# Fitting an antibody to aminoglycoside phosphotransferase

This site on aminoglycoside phosphotransferase poses a mixed chemical problem. A helix displays nonpolar side chains among arginines, while a nearby strand offers backbone hydrogen bonds. A binder has to cover the greasy surface without leaving buried polar groups short of partners.

Target sequence: MVTDTELIARAALAYLRTVGAAEPDLTRSRVVTGPTGTRYAALASSSGVPLIVYRFDPSGGQLRALKGVPEPVRSAYAAPDTAAA

Starting antibody Fv: VH: EVQLVQSGAEVKKPGASVKVSCKASGYTFTDYVMHWVRQAPGQGLEWIGGIIPLNGTTKYRQKFQGRVTMTADTSTSTVYMELSSLRSEDTAVYYCARTDIFAVNIKGLQYDVVWGQGTLVTVSS VL: DVQVTQSPSSLSASVGDRVTITCRSSQSLLSILGLDFLSWYLHKPGKAPQLLIYEASNRASGVPDRFSGSGSGTDFTLTISSLQPEDFATYYCMQSRSFPWTFGQGTKVEIK

Here is the predicted structure of the unmutated complex.
Amino acid sequence: MVTDTELIARAALAYLRTVGAAEPDLTRSRVVTGPTGTRYAALASSSGVPLIVYRFDPSGGQLRALKGVPEPVRSAYAAPDTAAA
Amino acid sequence: EVQLVQSGAEVKKPGASVKVSCKASGYTFTDYVMHWVRQAPGQGLEWIGGIIPLNGTTKYRQKFQGRVTMTADTSTSTVYMELSSLRSEDTAVYYCARTDIFAVNIKGLQYDVVWGQGTLVTVSS
Amino acid sequence: DVQVTQSPSSLSASVGDRVTITCRSSQSLLSILGLDFLSWYLHKPGKAPQLLIYEASNRASGVPDRFSGSGSGTDFTLTISSLQPEDFATYYCMQSRSFPWTFGQGTKVEIK
Repeated sequence: MVTDTELIARAALAYLRTVGAAEPDLTRSRVVTGPTGTRYAALASSSGVPLIVYRFDPSGGQLRALKGVPEPVRSAYAAPDTAAA
Repeated sequence: EVQLVQSGAEVKKPGASVKVSCKASGYTFTDYVMHWVRQAPGQGLEWIGGIIPLNGTTKYRQKFQGRVTMTADTSTSTVYMELSSLRSEDTAVYYCARTDIFAVNIKGLQYDVVWGQGTLVTVSS
Repeated sequence: DVQVTQSPSSLSASVGDRVTITCRSSQSLLSILGLDFLSWYLHKPGKAPQLLIYEASNRASGVPDRFSGSGSGTDFTLTISSLQPEDFATYYCMQSRSFPWTFGQGTKVEIK
């Protein structure tokens, strides 16, 4: 099982090599699991705004950059943080 | 057999535009970034800009902003660079180069850059 | 913009010589992942540039082990341990840490 930490590290490496790279804040970046169990590595800015999202495909062990921000990720980043989180 | 095949040499007059194509094959076109780099005679290499074909995001070096447009056609796996208001100092060999977005495999990937063969654009009266 | 400056601008050398080229960046090229986004390229007239070294010290696929890269932060070195006839070319460093991506001015290695 690939850990959330490893997914984020691999996504960050890929992102830092793109033309659109504002630097991600790894403390604001997280894996989000969608309703069908799909895992997304979301890289975020220091203000908590998603910069880019990768979808994880476990069958090939691959991350793929998405064109936009999928609904599960959009919802996760719209919710207020809590101390219990 | 990753390949980038560019369109042929162009001769243009000052004030015209040129559109250079770069056709990709042998890989998943939308997984990578395409860059354009040029070399004028007697000069070093100069990055012009790049495009992410997946979503069309572009970034251009400031000196080309307003004169350069990069587009991608995912149905033909082709990137285009159009440079307008040509001047004699735009005479150069123009290269496309594929880089980036390697997190396709979790085990880590060997980094590589694939270049097109170059397109000579000559701007003369 | 991040400036990268190479030294020397040109050099003359014989086959078998050890060649050292330096690249200095106006800002640190070290990323949040602890990798330096500095590459070295070889370029011959009429041919596409060839990647030699990526992330300061990693040799690209198919590049002979006589090529090595070192350094971190702002100071980087390309070393050719024993120059071969096919190594006479112009060498460029390039930073890809921040936009715009910038090349050094080049170092022309000529036969003595």

Every structure and binding effect described here comes from computation rather than experiment. Antibody residues carry the label VH or VL and are numbered sequentially along each chain; unlabelled residues are the target's. Each trial mutates the template, meaning the best design so far, and is compared with it.

## Trial 1: VH I106→D + VL S96→E

VH I106, in CDR-H3, nestles against V2, E6, R10, F56, G61 and L63. VL S96, in CDR-L3, grazes L16. What's the verdict on making both acidic?

Prediction: Unfavourable, with weaker binding. No reliable pose emerges. A charge among the nonpolar neighbours of VH 106 is a plausible cost, though either mutation could be responsible.

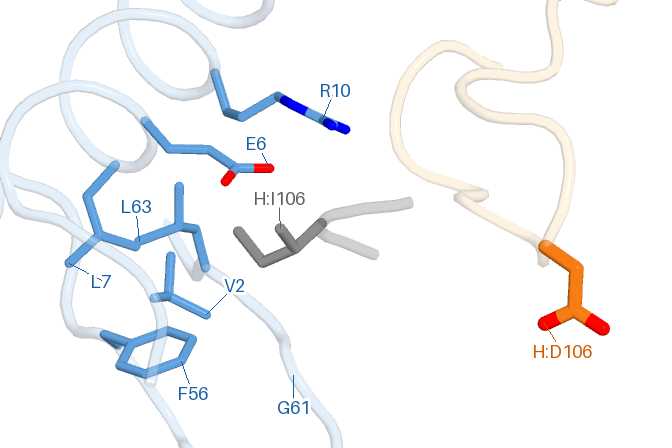
VH I106→D, laid onto the template's pose, with the old side chain gray, the new one orange and target residues including V2, F56 and L63 blue. Only one of the repeated predictions is pictured each time, with dashes for its possible hydrogen bonds; the text counts only contacts that most of the models share.

## Trial 2: VL L33→I + VL R97→H

VL L33, in CDR-L1, lies against helix residues A12, L13 and L16. VL R97, in CDR-L3, forms a salt bridge with E23. After these mutations, does the antibody bind more or less avidly?

Prediction: Apparently neither; binding looks unchanged, and the template stays. Isoleucine keeps the same helix partners, histidine only brushes E23, and VL F37 gains L13. The salt bridge may be dispensable, or its loss offset.

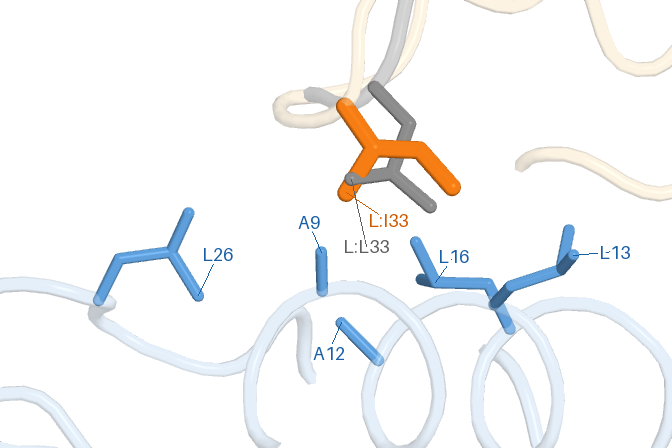
VL L33→I beside target A12, L13 and L16.

## Trial 3: VH L54→E + VL R97→Y

VH L54, in CDR-H2, rests on A65, L66 and K67, while VL R97 pairs with E23. Would glutamate and tyrosine here be a gain or a loss for binding?

Prediction: A loss. The variant cannot be placed with confidence. Since trial 2 tolerates replacing VL R97, suspicion falls on losing the leucine's nonpolar packing, even with positive K67 nearby.

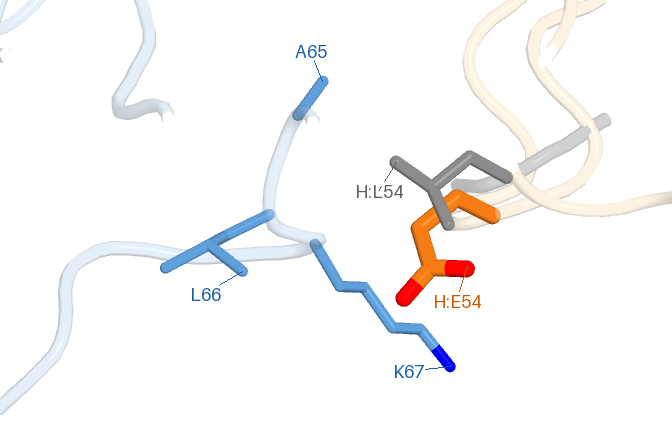
VH L54→E with target A65, L66 and K67.

## Trial 4: VH F102→L

VH F102, in CDR-H3, makes only glancing contact with A14. What's the verdict on trading its ring for leucine?

Prediction: Neutral. Binding's unchanged, and so is the template. Leucine settles against T18, and VL F37 picks up L13. The aromatic ring seems unnecessary here.

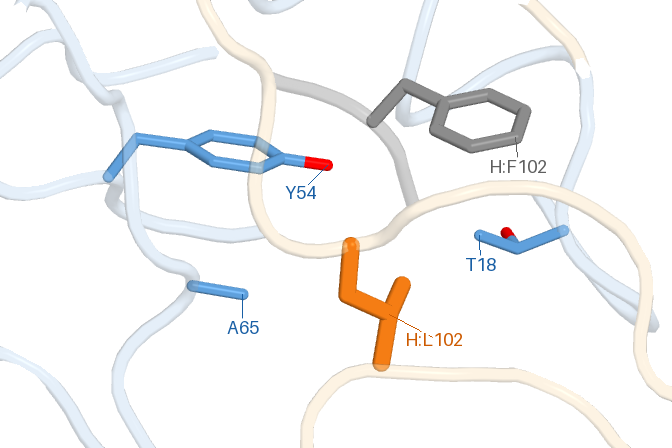
VH F102→L near target T18, Y54 and A65, with the old binder laid onto the new pose.

## Trial 5: VH N105→S + VH I106→Y

In CDR-H3, VH N105 skims R10 and G61, and VH I106 covers the patch around V2, F56 and L63. With serine and tyrosine in their places, does the antibody bind more or less avidly?

Prediction: Less avidly, it seems. There is no dependable pose to inspect. Tyrosine's rigid, polar-tipped ring may fit this patch poorly, but the serine's effect cannot be separated out.

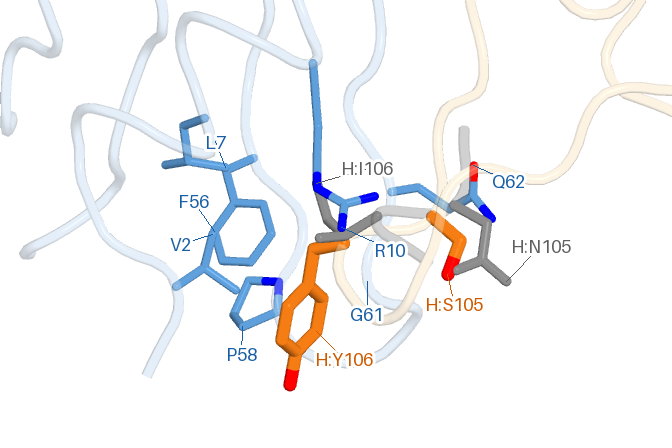
VH N105→S + VH I106→Y among target V2, R10, F56 and G61.

## Trial 6: VH D100→R + VH A103→E

Also in CDR-H3, VH D100 lies against R17 and T18, and VH A103 touches L63 and shares a backbone hydrogen bond with it. Would these charge changes be a gain or a loss?

Prediction: A loss, with no trustworthy pose. Arginine might repel R17, and glutamate might sit badly against nonpolar L63.

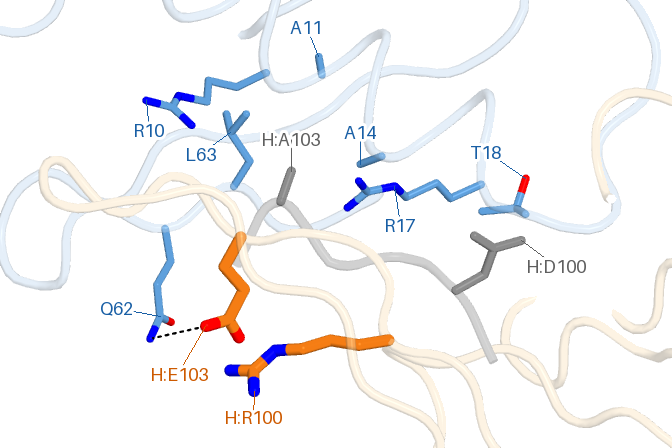
VH D100→R + VH A103→E with target R17, T18 and L63.

## Trial 7: VH G108→Y + VL L33→W

VH G108, in CDR-H3, just reaches R10, and VL L33 covers A12, L13 and L16. What's the verdict on two large aromatics?

Prediction: Unfavourable, with weaker binding. The pose is uncertain. Both positions border the helix, where either ring could cause crowding.

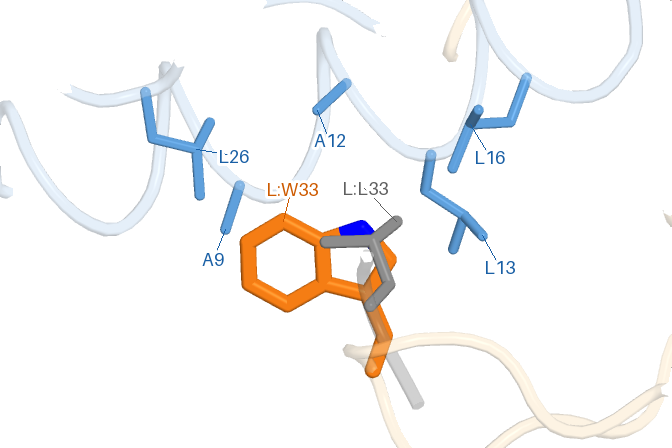
VL L33→W alongside target A12, L13 and L16.

## Trial 8: VH V104→F

VH V104, in CDR-H3, hydrogen-bonds to L63, backbone to backbone. With phenylalanine here, does the antibody bind more or less avidly?

Prediction: Apparently neither, so the template stands. The backbone bond survives, the ring meets R10 and A14, and VH F102 reaches target I52. The contacts do not explain why this extra packing brings no benefit.

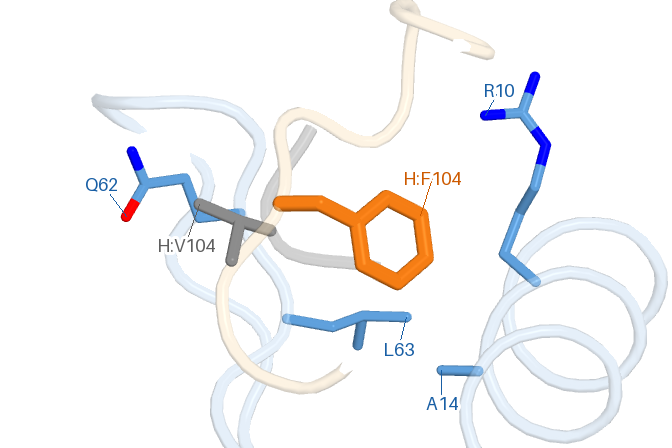
VH V104→F with target R10, A14 and L63.

## Trial 9: VH I101→G

VH I101, in CDR-H3, leans on T18 just beyond the helix. Would removing its side chain be a gain or a loss?

Prediction: A large gain, and this variant becomes the template. Glycine hardly touches A14 and T18, but VH F102 now meets target I52 and forms a backbone hydrogen bond with A65. VH I106 gains L7 while losing its hydrogen bond to R10; VH V33 releases V19, and VH L54 releases A65.

Less bulk, or glycine's greater backbone freedom, probably lets the loop settle against the target strand. A side chain can make a contact and still hinder its neighbours.

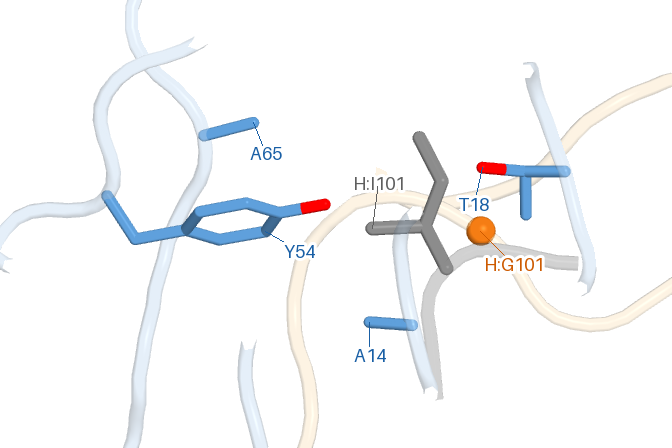
VH I101→G near target A14, T18, Y54 and A65.

## Trial 10: VH I106→M + VL R97→Y

VH I106 now contacts V2, L7, R10 and G61, and VL R97 retains its salt bridge to E23. What's the verdict on methionine and tyrosine?

Prediction: Neutral, and neither mutation is kept. Methionine preserves the backbone bond to G61 and extends to E6, F56 and L63. Tyrosine lies against E23 and hydrogen-bonds to it. Each seems an adequate substitute, one flexible and nonpolar, the other a donor for the carboxylate.

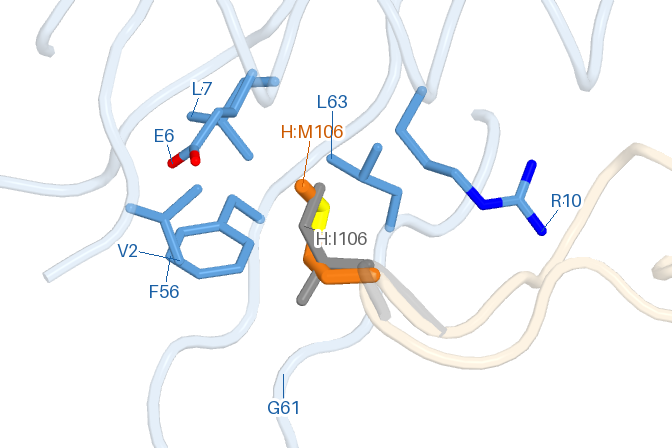
VH I106→M among target V2, L7, F56 and L63.

## Trial 11: VH I106→G + VH L109→F

VH I106 packs against V2, L7, R10 and G61. Further along CDR-H3, VH L109 touches R10 and hydrogen-bonds through its backbone to R17. After both mutations, does the antibody bind more or less avidly?

Prediction: Far less avidly, it seems. Glycine merely grazes R10 and G61, and VH N105 and VH G108 lose their backbone bonds to R10. Phenylalanine meets L13 and keeps the R17 bond. Uncovering the nonpolar patch is the likeliest cost, although this pair does not isolate it.

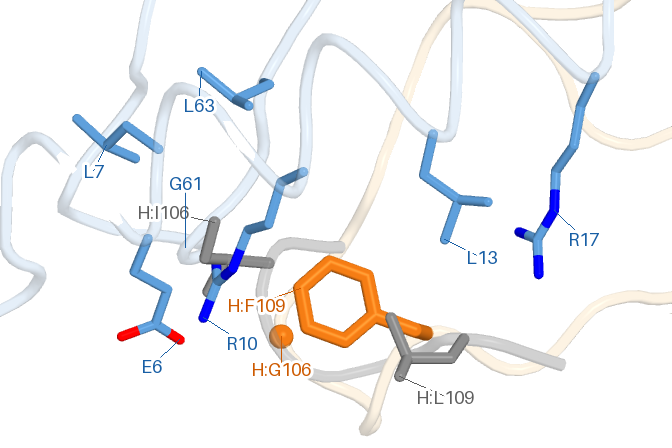
VH I106→G + VH L109→F with target L7, R10, L13 and R17.

## Trial 12: VH F102→L + VH V104→I

VH F102 contacts target T18, V19, I52 and A65, while VH V104 contacts R10 and A14. Would leucine and isoleucine be a gain or a loss?

Prediction: A gain, and both enter the template. Isoleucine adds L13 and L63, leucine retains T18 and A65, and both backbone bonds to the strand persist. VH V33 and VH L54 gain packing, though VH L109 loses its R10 and R17 contacts. Isoleucine's extra carbon may fill space between helix and strand; the leucine alone is neutral in trial 4, albeit on another template.

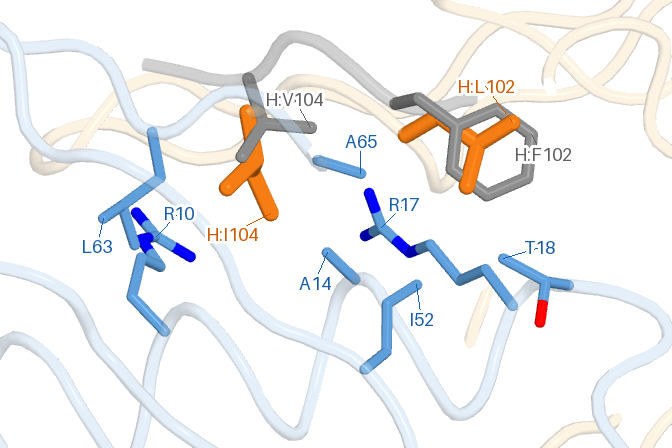
VH F102→L + VH V104→I with target A14, T18, L63 and A65.

## Trial 13: VH T99→E

VH T99, at the start of CDR-H3, lightly touches R17. What's the verdict on placing an acid near this arginine?

Prediction: Unfavourable, with weaker binding. Glutamate scarcely engages R17, and neighbouring VH D100 loses the salt bridge it makes with R17 in the template. The added charge apparently disturbs an existing pair without replacing it.

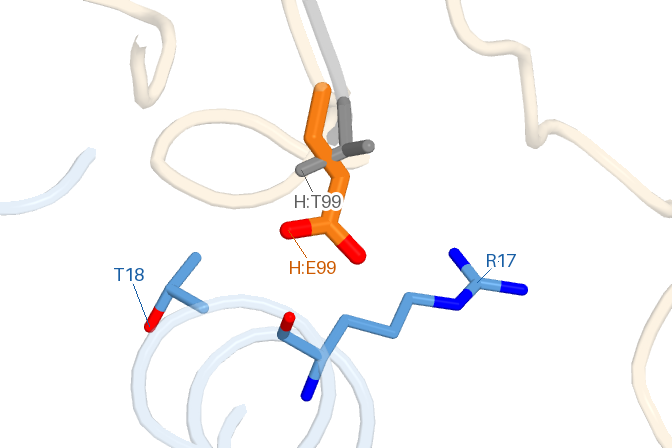
VH T99→E beside target R17 and T18.

## Trial 14: VH I104→M + VH Y111→E

VH I104 spans R10, L13, A14 and L63. VH Y111, late in CDR-H3, rests against R17. With methionine and glutamate, does the antibody bind more or less avidly?

Prediction: Less avidly, it seems. Methionine reaches R17 but gives up packing with L13 and L63, and glutamate touches R17 without forming a salt bridge. Hydrogen bonds shift elsewhere in the loop. Poorer filling between helix and strand, loss of the tyrosine ring, or both could account for the result.

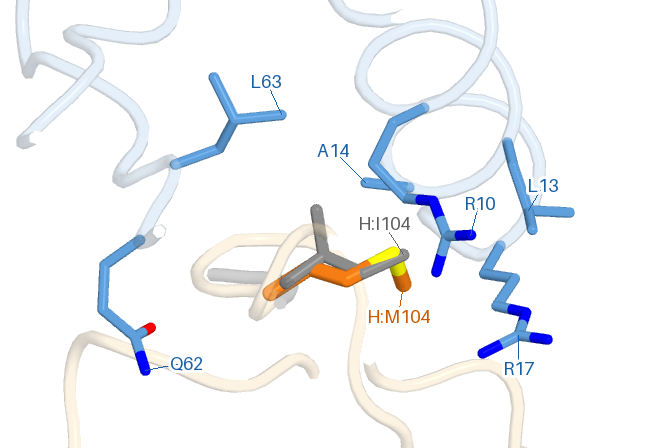
VH I104→M among target L13, A14, R17 and L63.

## Trial 15: VH G108→D + VL F99→A

The backbone of VH G108 hydrogen-bonds to R10, and VL F99, in CDR-L3, sits against V19. Would aspartate and alanine be a gain or a loss?

Prediction: A gain, and both are carried forward. Aspartate has no stable target partner, and alanine only skims G20. VH L109 gains R10 and L13, VH N105 trades its bonds to R10 and Q62 for the backbone of G60, and VH I106 loses L7. The mutated residues' own contacts do not explain the gain. Loop rearrangement might, but neither mutation can be credited alone.

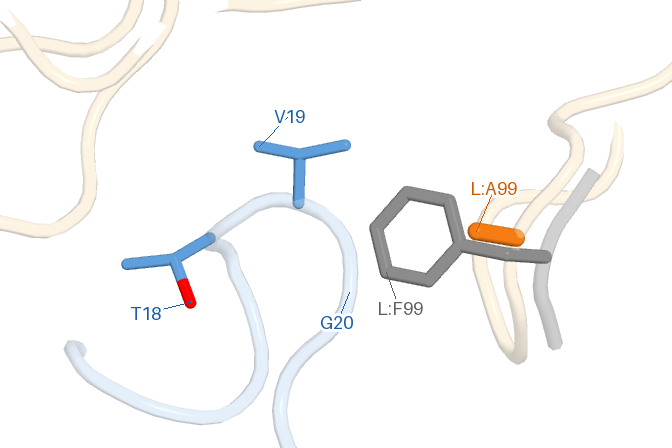
VL F99→A near target T18, V19 and G20.

## Trial 16: VH I104→V + VH L109→W

VH I104 touches R10, L13, A14 and L63, sharing R10 and L13 with VH L109. What's the verdict on shrinking the first and enlarging the second?

Prediction: Unfavourable, with weaker binding. Valine falls short of L13, while tryptophan keeps leucine's partners without adding any. Among other shifts, VH I106 loses F56 and its hydrogen bond to R10. This fits a preference for isoleucine at VH 104, though tryptophan's bulk may also displace the loop.

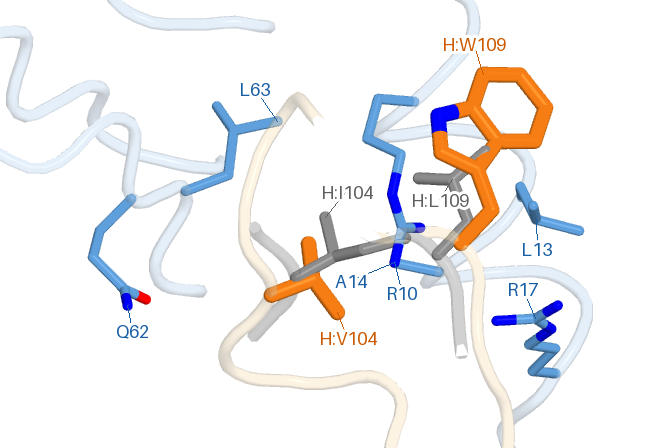
VH I104→V + VH L109→W with target R10, L13, A14 and L63.

## Trial 17: VH L102→F

VH L102 touches A65 and shares a backbone hydrogen bond with it. With phenylalanine restored, does the antibody bind more or less avidly?

Prediction: Apparently neither; the template keeps leucine. The ring adds target T18 and I52, VH D100 gains packing against R17, and VH L54 loses L66. The backbone bond persists and may matter more than the choice between these side chains, which points toward VH I104 as the source of the gain in trial 12.

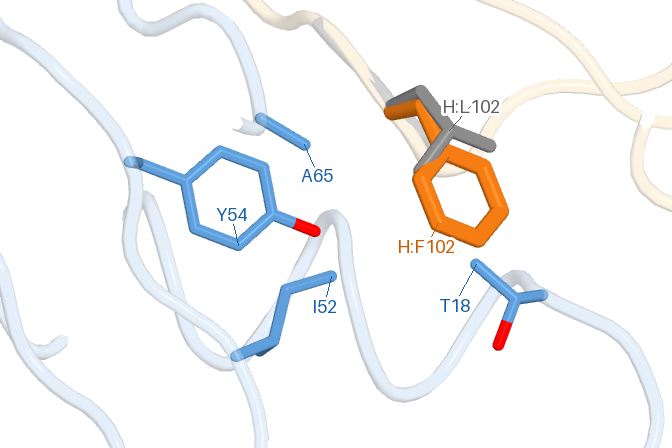
VH L102→F beside target T18, I52, Y54 and A65.

## The resulting design

The best design in the series carries VH I101→G + VH F102→L + VH V104→I + VH G108→D + VL F99→A, and is predicted to bind far better than the start.

Final sequence: VH: EVQLVQSGAEVKKPGASVKVSCKASGYTFTDYVMHWVRQAPGQGLEWIGGIIPLNGTTKYRQKFQGRVTMTADTSTSTVYMELSSLRSEDTAVYYCARTDGLAINIKDLQYDVVWGQGTLVTVSS VL: DVQVTQSPSSLSASVGDRVTITCRSSQSLLSILGLDFLSWYLHKPGKAPQLLIYEASNRASGVPDRFSGSGSGTDFTLTISSLQPEDFATYYCMQSRSAPWTFGQGTKVEIK

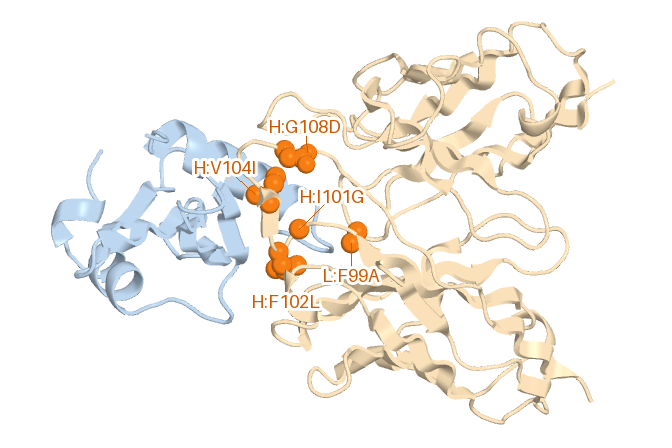
The final complex, with the target pale blue, the binder pale orange and side chains that differ from the start as orange spheres.

## What this target wants

The predictions favour a CDR-H3 that pairs its backbone with the target strand while packing against the helix. VH 102, VH 104 and VH 106 hydrogen-bond to A65, L63 and G61 respectively. Glycine is preferred to isoleucine at VH 101, where the final backbone also bonds to target Y54. VH 102 accepts leucine or phenylalanine, VH 104 appears best served by isoleucine, and VH 106 suits isoleucine or methionine.

Around this core, the favoured design keeps leucines at VH 54, VH 109 and VL 33, and tyrosine at VH 111. VH D31 pairs with R64, while VH D100 and VL E55 pair with R17. VL 97, opposite E23, tolerates alternatives to arginine. VH D108 and VL A99 are supported only as a pair.

The predictions argue against an extra acid at VH 99. With less certainty, because the mutations come in pairs, they also disfavour aspartate, glycine or tyrosine at VH 106, arginine at VH 100, acids at VH 54, VH 103 or VH 111, and larger aromatics at VL 33, VH 108 or VH 109. Across these models, the fit of the whole loop seems to matter more than added contacts from any one side chain.